A binder for this site had to cover a patchwork of greasy, polar and charged side chains, spread over several helices and a short strand. Covering hydrocarbon generally pays, but every polar group stripped of water needs a new partner. The target was a glutathione S-transferase family protein from Alphaproteobacteria, and the binder was a 68-residue miniprotein. All structures and outcomes here were computed, and none was measured in an assay.

Target sequence: VQDGETIMVESIAILEYLLARHGSGSLAVAPDDPVFASYLQFLHLGEAGLAGPMNTVIVGRQLAPEAERDARVTCWALETFESRLGLVIRRLADCPYLAGDRFTAADISVSYALLLGMRTGNYVPGPTERDYLARTTARPAYVRAMESCKATKAWAARSPGL

Starting binder: MEIVEVEITVDDDGEVVVTVTVEDDDGNESTLVVVFPGDDAFVEAIWYLLFFIFSPFRPNPPRVRIRS

The two are predicted to dock like this:
């Protein structure tokens, strides 16, 4: 529908919008579902409690000019990440996924944040998180999405004027 | 190279098309279209958006235009 044009920022807001307007419902949890609070919590924790703090760690260790790095701020960010990771680990002791027995957008949000920390060398998963990420990243949609990301990065690196 | 615009189109059959516009340091724009067909296109596109489009280090996030 031509009238459906929307302009947004914020990754979790965009994810929630797409799920509410265009999703099949299989990735979301209805408000009256007993696991809705867990779903909502972890959907938002992925960005606010894990990826955001990890971004601060990455900047403080790797990206900021060395003279501008603040060890105290970096340490606080890492402690925040680790505290929130504790919540993920405790939930995964009871369920294979963060909202229970099925994969939802909450798992996408948190998996992204953990993978960010791993790929930048700032987080090493323990056995629980490793097994969890094996479940979420073995899915065909994830594998194909990563292939598309690689192709797009190769395209961007070869563009004239770059 | 900077991502300046992302357009997401979702059709009635669930196919997701992501159009990415990037700008180089000279102001030249280039566009790439990525198509996610099939039964899990929505999940695939969400992963792609998170890992490629939403950079944690972009102070000016790209505009995301969503059409259905």
């Amino acid at each position: 529908v031509q009238d459906g044009e929307t302009i947004m920022v914020e990754s979790i807001a965009i994810l929630e919008y797409l799920l509410a307007r265009h999703g099949s419902g299989s990735l979301a949890v209805a408000p009256d579902d007993p696991v809705f609070a867990s779903y909502l919590q972890f959907l938002h924790l992925g960005e606010a409690g894990l990826a955001g703090p990890m971004n601060t760690v990455i900047v403080g260790r790797q990206l900021a000019p060395e003279a501008e790095r603040d060890a105290r701020v970096t340490c606080w960010a890492l402690e925040t990440f680790e505290s929130r990771l504790g919540l993920v680990i405790r939930r995964l002791a009871d369920c294979p996924y963060l909202a229970g027995d099925r994969f939802t957008a909450a798992d996408i949000s948190v998996s992204y944040a953990l993978l960010l920390g791993m790929r930048t060398g700032n987080y090493v998963p323990g056995p629980t998180e490793r097994d969890y990420l094996a479940r979420t990243t073995a899915r065909p949609a994830y594998v194909r999405a990563m292939e598309s990301c690689k192709a797009t990065k190769a395209w961007a690196a070869r563009s004239p004027g770059l | 190279m900077e991502i300046v615009e992302v357009e997401i189109t979702v059709d009635d059959d669930g196919e997701v098309v992501v159009t990415v516009t990037v700008e180089d340091d000279d102001g030249n724009e280039s566009t790439l279209v990525v198509v996610f067909p099939g039964d899990d296109a929505f999940v695939e596109a969400i992963w792609y958006l998170l890992f490629f489009i939403f950079s944690p280090f972009r102070p000016n996030p790209p505009r995301v235009r969503i059409r259905s």

Each design was built on the baseline, meaning the best binder so far. Swapped residues always belong to the binder, and the partners they touch belong to the target.

The first swap was Phe52→Glu, in the binder's helix, where the ring had rested against the target's Thr152 and Lys153. From what the model said, it likely enhanced binding, and it became the baseline. Glutamate kept Thr152, reached Cys149 and formed a salt bridge with Lys153. An acid probably suited this lysine-bearing patch better than a ring.

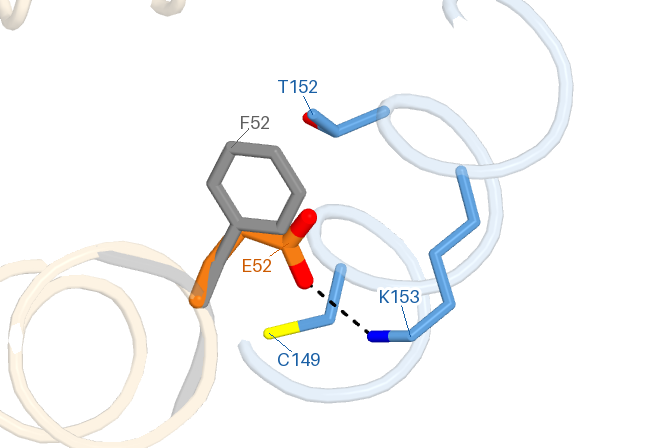
Phe52→Glu beside the target's Cys149, Thr152 and Lys153, with the old side chain gray, the new one orange and target residues blue. The close-ups each come from a single predicted structure, whose polar contacts are dashed; a bond that most other predictions lack is treated as absent in the text.

Next came Val10→Ile, Phe42→Val and Glu44→Asp. Val10 had touched His22, Phe42 had touched Leu18 and His22, and Glu44 had paired with Arg144. The computed verdict was stabilizing, and all three were kept. Those contacts survived, while the binder's Ile46 gained Leu18 and its Asp40 lost a salt bridge to Arg144. Smaller side chains may have let the helix settle better, though no swap was tested alone.

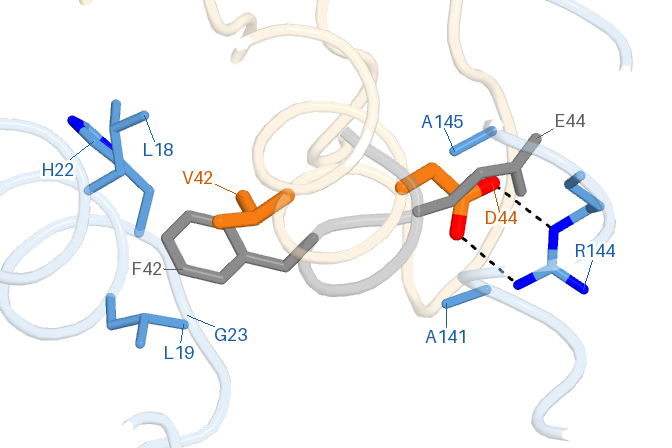
Glu44→Asp and Phe42→Val, with the target's Leu18, His22 and Arg144.

Tyr48→Phe removed the hydroxyl from a helix residue that packed against Ser148 and Cys149 and hydrogen-bonded to Thr152. Predicted binding to the target was impaired. The ring stayed on Ser148 and Cys149 but lost Thr152, suggesting that the hydroxyl earned its place on this polar surface.

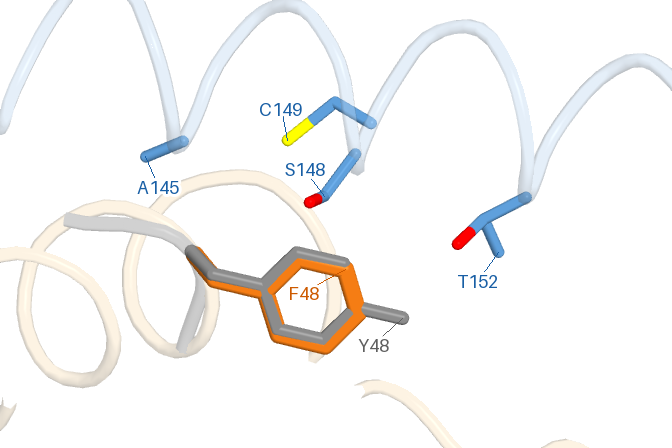
Tyr48→Phe near the target's Ser148, Cys149 and Thr152.

Another design combined Tyr48→Phe with Ile8→Val, at a strand position grazing Leu18, and Pro59→Arg, in a loop with no lasting target contact. Modelled binding worsened. The Thr152 hydrogen bond vanished again, and neither Val8 nor Arg59 found a steady partner.

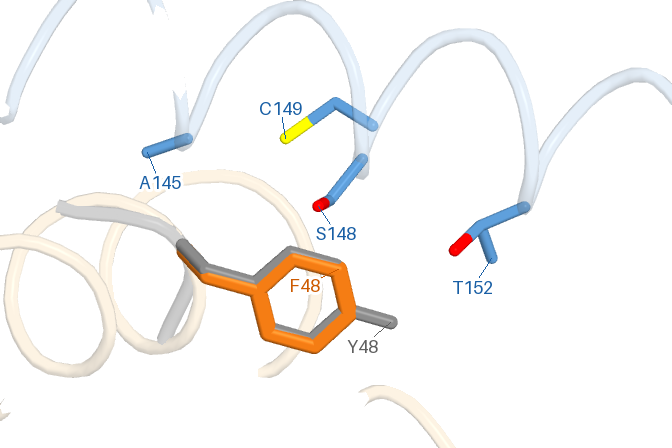
Tyr48→Phe with the target's Ala145, Ser148, Cys149 and Thr152.

Tyr48→Phe was then joined by Val33→Thr, on a strand clear of the target, and Ser55→Asn, in a loop brushing Tyr112. The model indicated that this likely diminished binding. The companion swaps made no new contacts, leaving the missing hydroxyl as the simplest explanation. Tyr48 stayed.

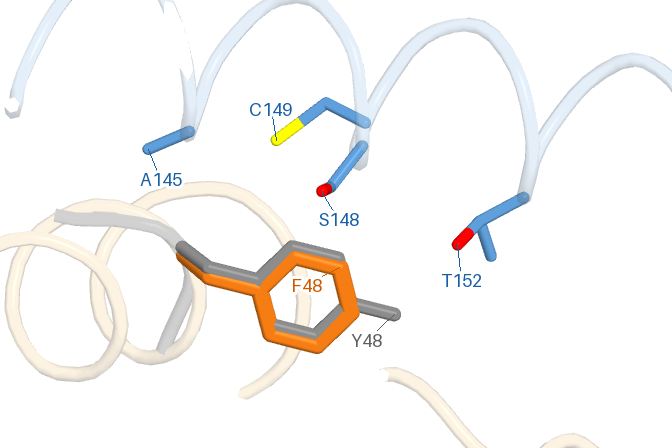
Tyr48→Phe and the target residues around it, including Ser148 and Thr152.

Leu49→Met, Leu50→Glu and Phe51→Arg rewrote a stretch of the helix. Leu49 had skimmed Leu18, Leu50 had leaned on Tyr112, and Phe51 had nestled among Tyr112, Leu115, Arg119, Tyr142 and Met146. The set was predicted to be destabilizing. Arg51 gave up both tyrosines and Leu115 and sat near the like charges of Arg119 and Lys153, while Glu50 put an acid against Tyr112. Charge probably fitted poorly in this mostly greasy pocket.

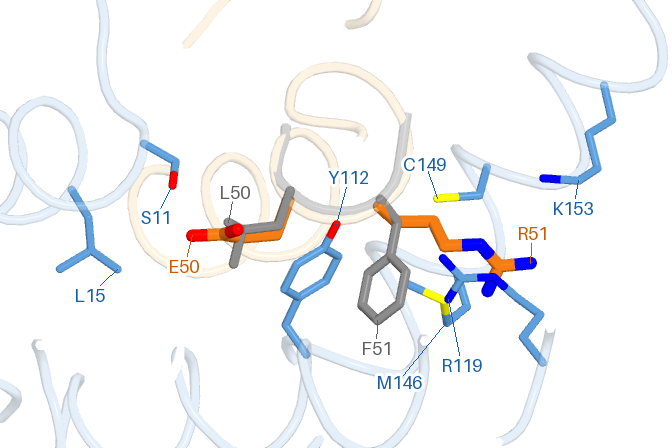
Phe51→Arg and Leu50→Glu, with the target's Tyr112, Arg119, Met146 and Lys153.

The following design carried Leu32→Phe, Pro56→Leu and Arg67→Tyr. Leu32 had reached from a strand to Thr152 and Trp155, Pro56 had lain on the target's Asn55 and Leu116, and Arg67 had touched Glu5. Computed binding was impaired. Phe32 and Tyr67 kept the old partners, but Leu56 had none. Proline's rigid ring may have held that loop against the target.

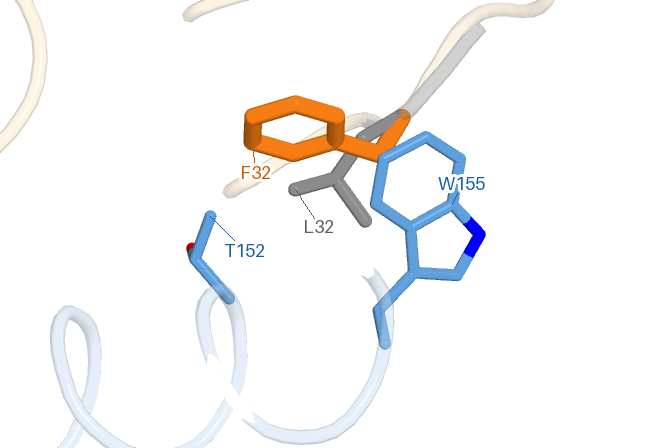
Leu32→Phe beside the target's Thr152 and Trp155.

Asp44→Trp, Leu50→Tyr and Ile66→Tyr introduced aromatic rings. Asp44 had paired with Arg144, Leu50 had touched Tyr112, and Ile66 had packed on Met8, Tyr17 and Leu18 from a strand bonded to the target's own. Predicted binding worsened sharply. Trp44 hydrogen-bonded to Ser148, Tyr50 reached Ser11 and Ile108, and Tyr66 traded Met8 for His22. However, Asp44's salt bridge was gone, and the binder's Val42 and Ile46 left Leu18. The added bulk may have pried the helix out of place.

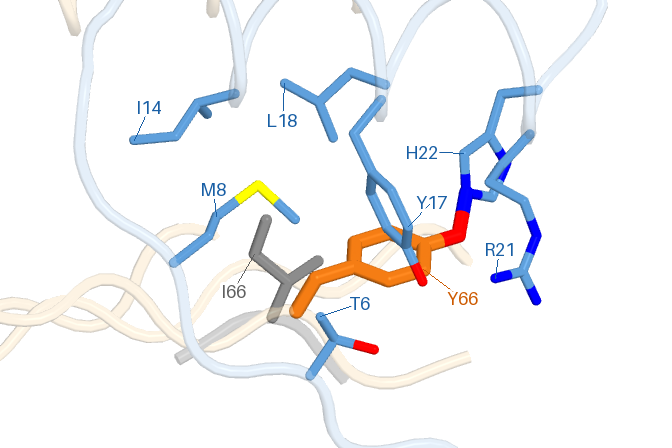
Ile66→Tyr among the target's Met8, Tyr17, Leu18 and His22.

Ile66→Leu, on its own, moved the branch point of the side chain touching Met8, Tyr17 and Leu18. By the model's account, it likely diminished binding. The backbone hydrogen bond to Thr6 remained, but leucine packed toward Thr6 and let go of Leu18. Shape apparently mattered, and isoleucine's branching near the backbone also tends to favor strands.

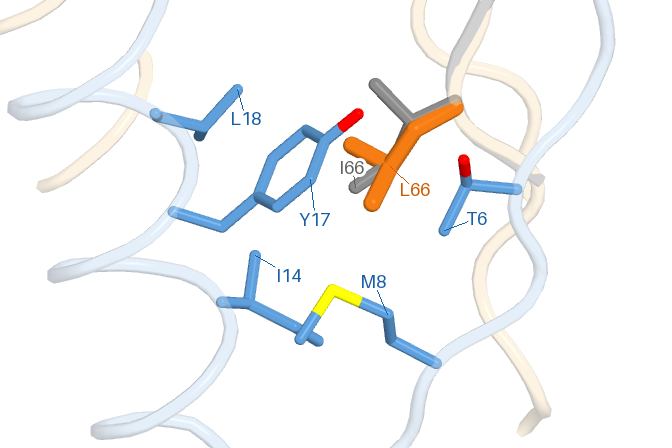
Ile66→Leu with the target's Thr6, Met8, Tyr17 and Leu18.

Then came Leu32→Tyr, Glu52→Asp and Phe54→Tyr. Leu32 had contacted Thr152 and Trp155, Glu52 had paired with Lys153, and the loop residue Phe54 had covered Ser11 and Ile14. The modelled effect was destabilizing. Tyr54 kept its partners, Tyr32 moved to Lys150, and Asp52 exchanged the salt bridge for hydrogen bonds to the target's backbone. The binder's Val22 and Ser30 lost Trp155. Similar shifts need not always be costly, so the contacts left the cause unclear.

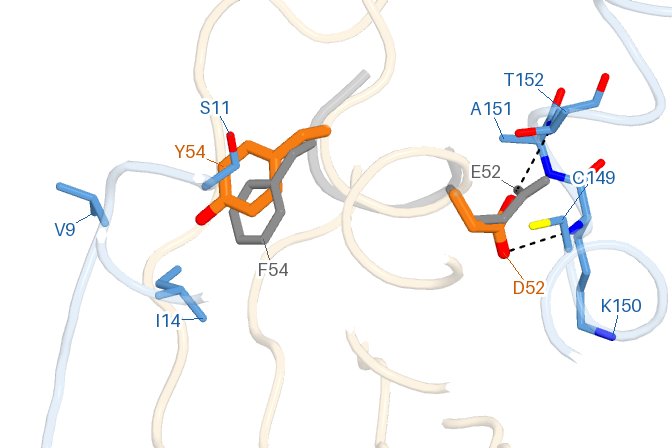
Glu52→Asp and Phe54→Tyr, with the target's Ser11, Ile14, Lys150 and Thr152.

Asp40→Glu, Pro59→Arg, Pro61→Val and Arg63→Pro all fell in loops. Asp40 had barely reached Arg144, Arg63 had grazed Ile7 and Met8, and neither proline had a steady partner. Predicted binding to the target was improved, making this the baseline. The longer Glu40 formed a salt bridge with Arg144, and Pro63 packed on Ile7 and Val9 of the target's strand. Either could explain the gain, while Arg59 and Val61 made no lasting contact.

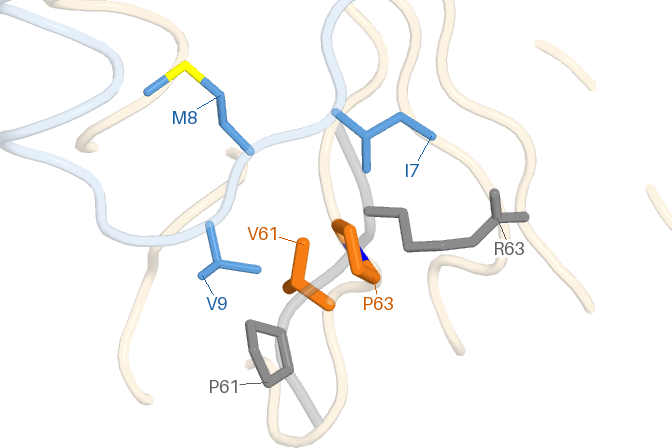
Arg63→Pro and Pro61→Val, with the target's Ile7, Met8 and Val9.

The next swaps were Asp24→Asn, Leu50→Phe and Arg65→Lys. Asp24 had hydrogen-bonded to the backbone of Leu162, Leu50 had touched Tyr112, and Arg65 had paired with Glu5. Computed binding held about level, so the baseline stood. Phe50 added Ser11, Leu15 and Ile108, but the hydrogen bond and salt bridge disappeared. Gains and losses may have cancelled.

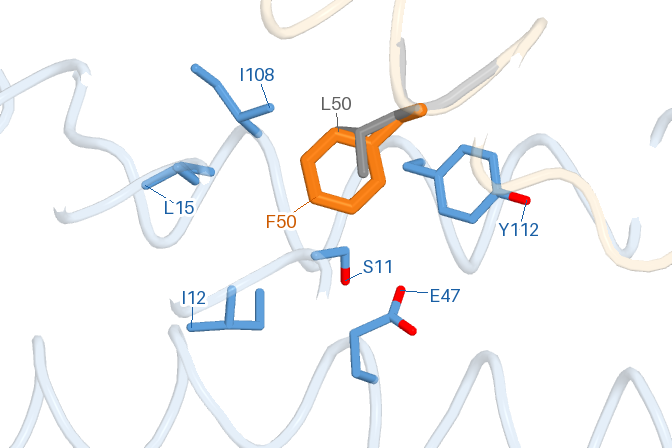
Leu50→Phe among the target's Ser11, Leu15, Ile108 and Tyr112.

Glu29→Arg reversed a charge at a strand position with no steady target partner. According to the model, it likely had little effect on binding, and it was not kept. Arginine only brushed Leu162, as might be expected outside the main interface.

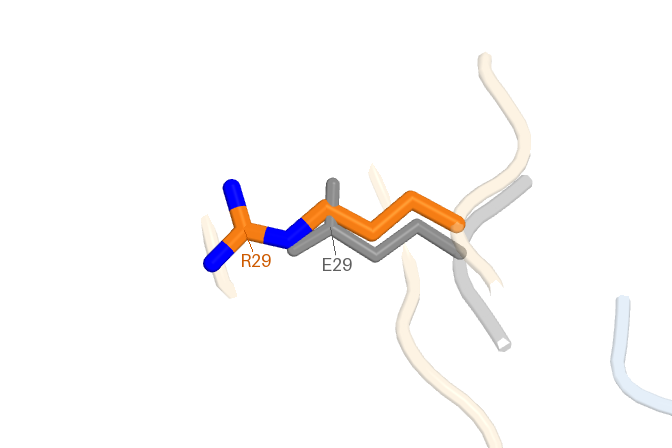
Glu29→Arg, with no target residue close enough to be drawn.

Val20→Thr, Leu32→Arg and Ser55→Asn followed. Val20 had been clear of the target, Leu32 had packed on Thr152 and Trp155, and Ser55 had skimmed Tyr112. The prediction was stabilizing, and the trio entered the baseline. Arg32 hydrogen-bonded to the backbone of Ser148, despite lying near the like charge of Lys150. The binder's Asn55 and Phe51 both gained Trp155, while its Val22 lost it. That rearrangement may have helped, but no single swap could be credited, and Asn55 had added no contact in its earlier design.

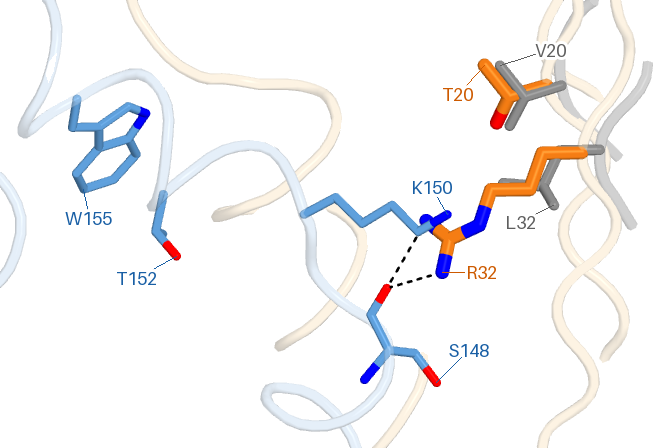
Leu32→Arg and Val20→Thr, with the target's Ser148, Lys150, Thr152 and Trp155.

Glu52→Arg flipped the charge of a residue that by now hydrogen-bonded to the backbone of Lys150 and Ala151. Modelled binding was impaired. Arg52 found hydrogen bonds to Cys149, Thr152 and Leu162, but the original ones went, as did the binder's Arg32 bond to Ser148. Arginine cannot accept backbone NH hydrogen bonds as an acid can, and nearby lysines probably disfavored it too.

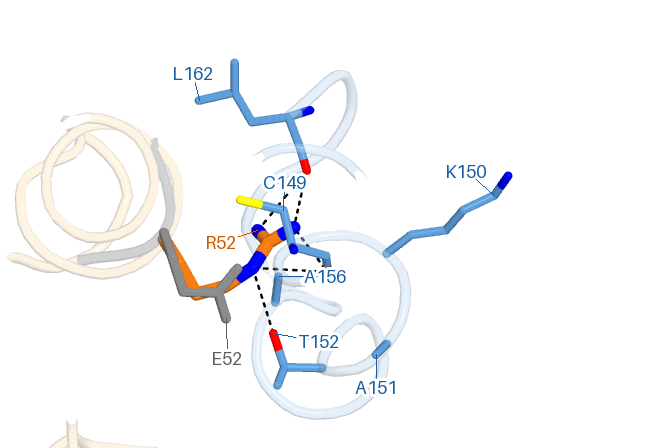
Glu52→Arg near the target's Cys149, Lys150, Thr152 and Leu162.

Ile8→Val, Ile10→Leu, Phe51→Tyr and Arg65→Lys were all conservative. Ile8 had grazed Ile14 and Leu18, Ile10 had touched His22, Phe51 had filled its pocket, and Arg65 had paired with Glu5. Predicted binding worsened. Leu10 gained Leu18, but Tyr51 lost Thr152 and Lys65 again made no salt bridge. A hydroxyl in the greasy pocket or the lost charge pair could have been responsible.

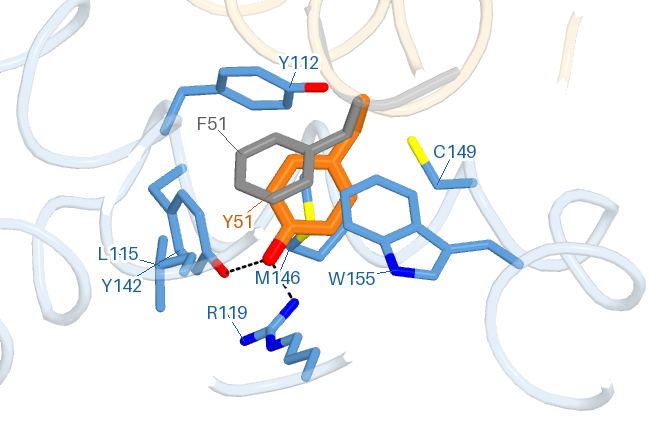
Phe51→Tyr among the target's Tyr112, Leu115, Tyr142, Met146 and Trp155.

Another design made Ile8→Leu, Ile66→Lys and Ser68→Pro. Ile8 had brushed Ile14 and Leu18, Ile66 had bonded to Thr6 while packing on Met8, Tyr17 and Leu18, and Ser68 had skimmed Asp3, Gly4 and His22. The model suggested that binding was likely much diminished. Leu8 packed on Leu18, but Lys66 and Pro68 had no steady contacts, and the binder's Arg67 lost Glu5. A charge on a greasy patch, with a proline just beyond, plausibly peeled the strand's end away.

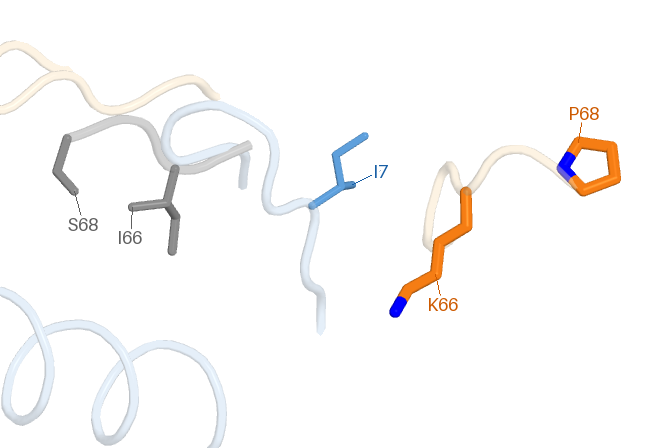
Ile66→Lys and Ser68→Pro near the target's Ile7, with the old binder laid onto the new pose.

The best design overall was the one that introduced Thr20, Arg32 and Asn55. It also carried Ile10, Glu40, Val42, Asp44, Glu52, Arg59, Val61 and Pro63. Its predicted binding was far better than the starting binder's, and its interface was modelled with confidence.

Best binder: MEIVEVEITIDDDGEVVVTTTVEDDDGNESTRVVVFPGDEAVVDAIWYLLFEIFNPFRRNVPPVRIRS

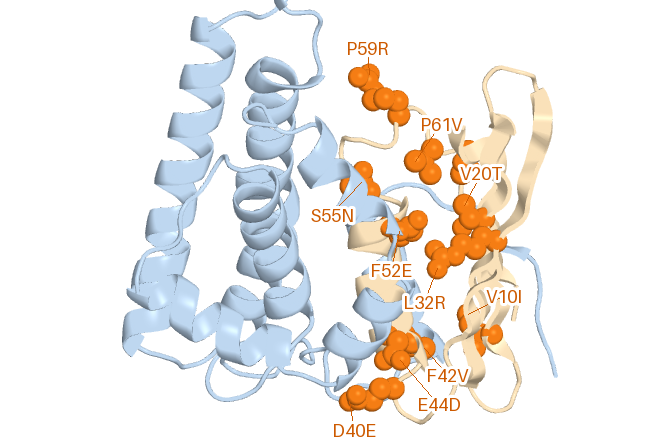
The whole final complex, with the target pale blue, the binder pale orange and side chains that differ from the start as orange spheres.

For this target, the predictions favored a greasy helix face with polar edges. The binder's Val42 and Ile46 covered the target's Leu18 and Leu19, Trp47 lay against Ile108 and Tyr142, and Phe51 sat among Tyr112, Leu115, Met146 and Trp155. At the edges, they favored acids at binder positions 40 and 44 facing Arg144, and glutamate at 52. Tyrosine was preferred at 48, although its Thr152 hydrogen bond was absent from the best design.

Beyond the helix, the favored binder kept Pro56 against the target's Leu116 and paired its last strand with the backbone of Thr6 and Met8. That strand did best with isoleucine at 66, and arginines at 65 and 67 faced Glu5. The clearest things to avoid, as predicted from single swaps, were phenylalanine at 48, arginine or phenylalanine at 52, and leucine at 66. Combined swaps also cautioned against charge at 50, 51 or 66, and against adding several bulky rings at once.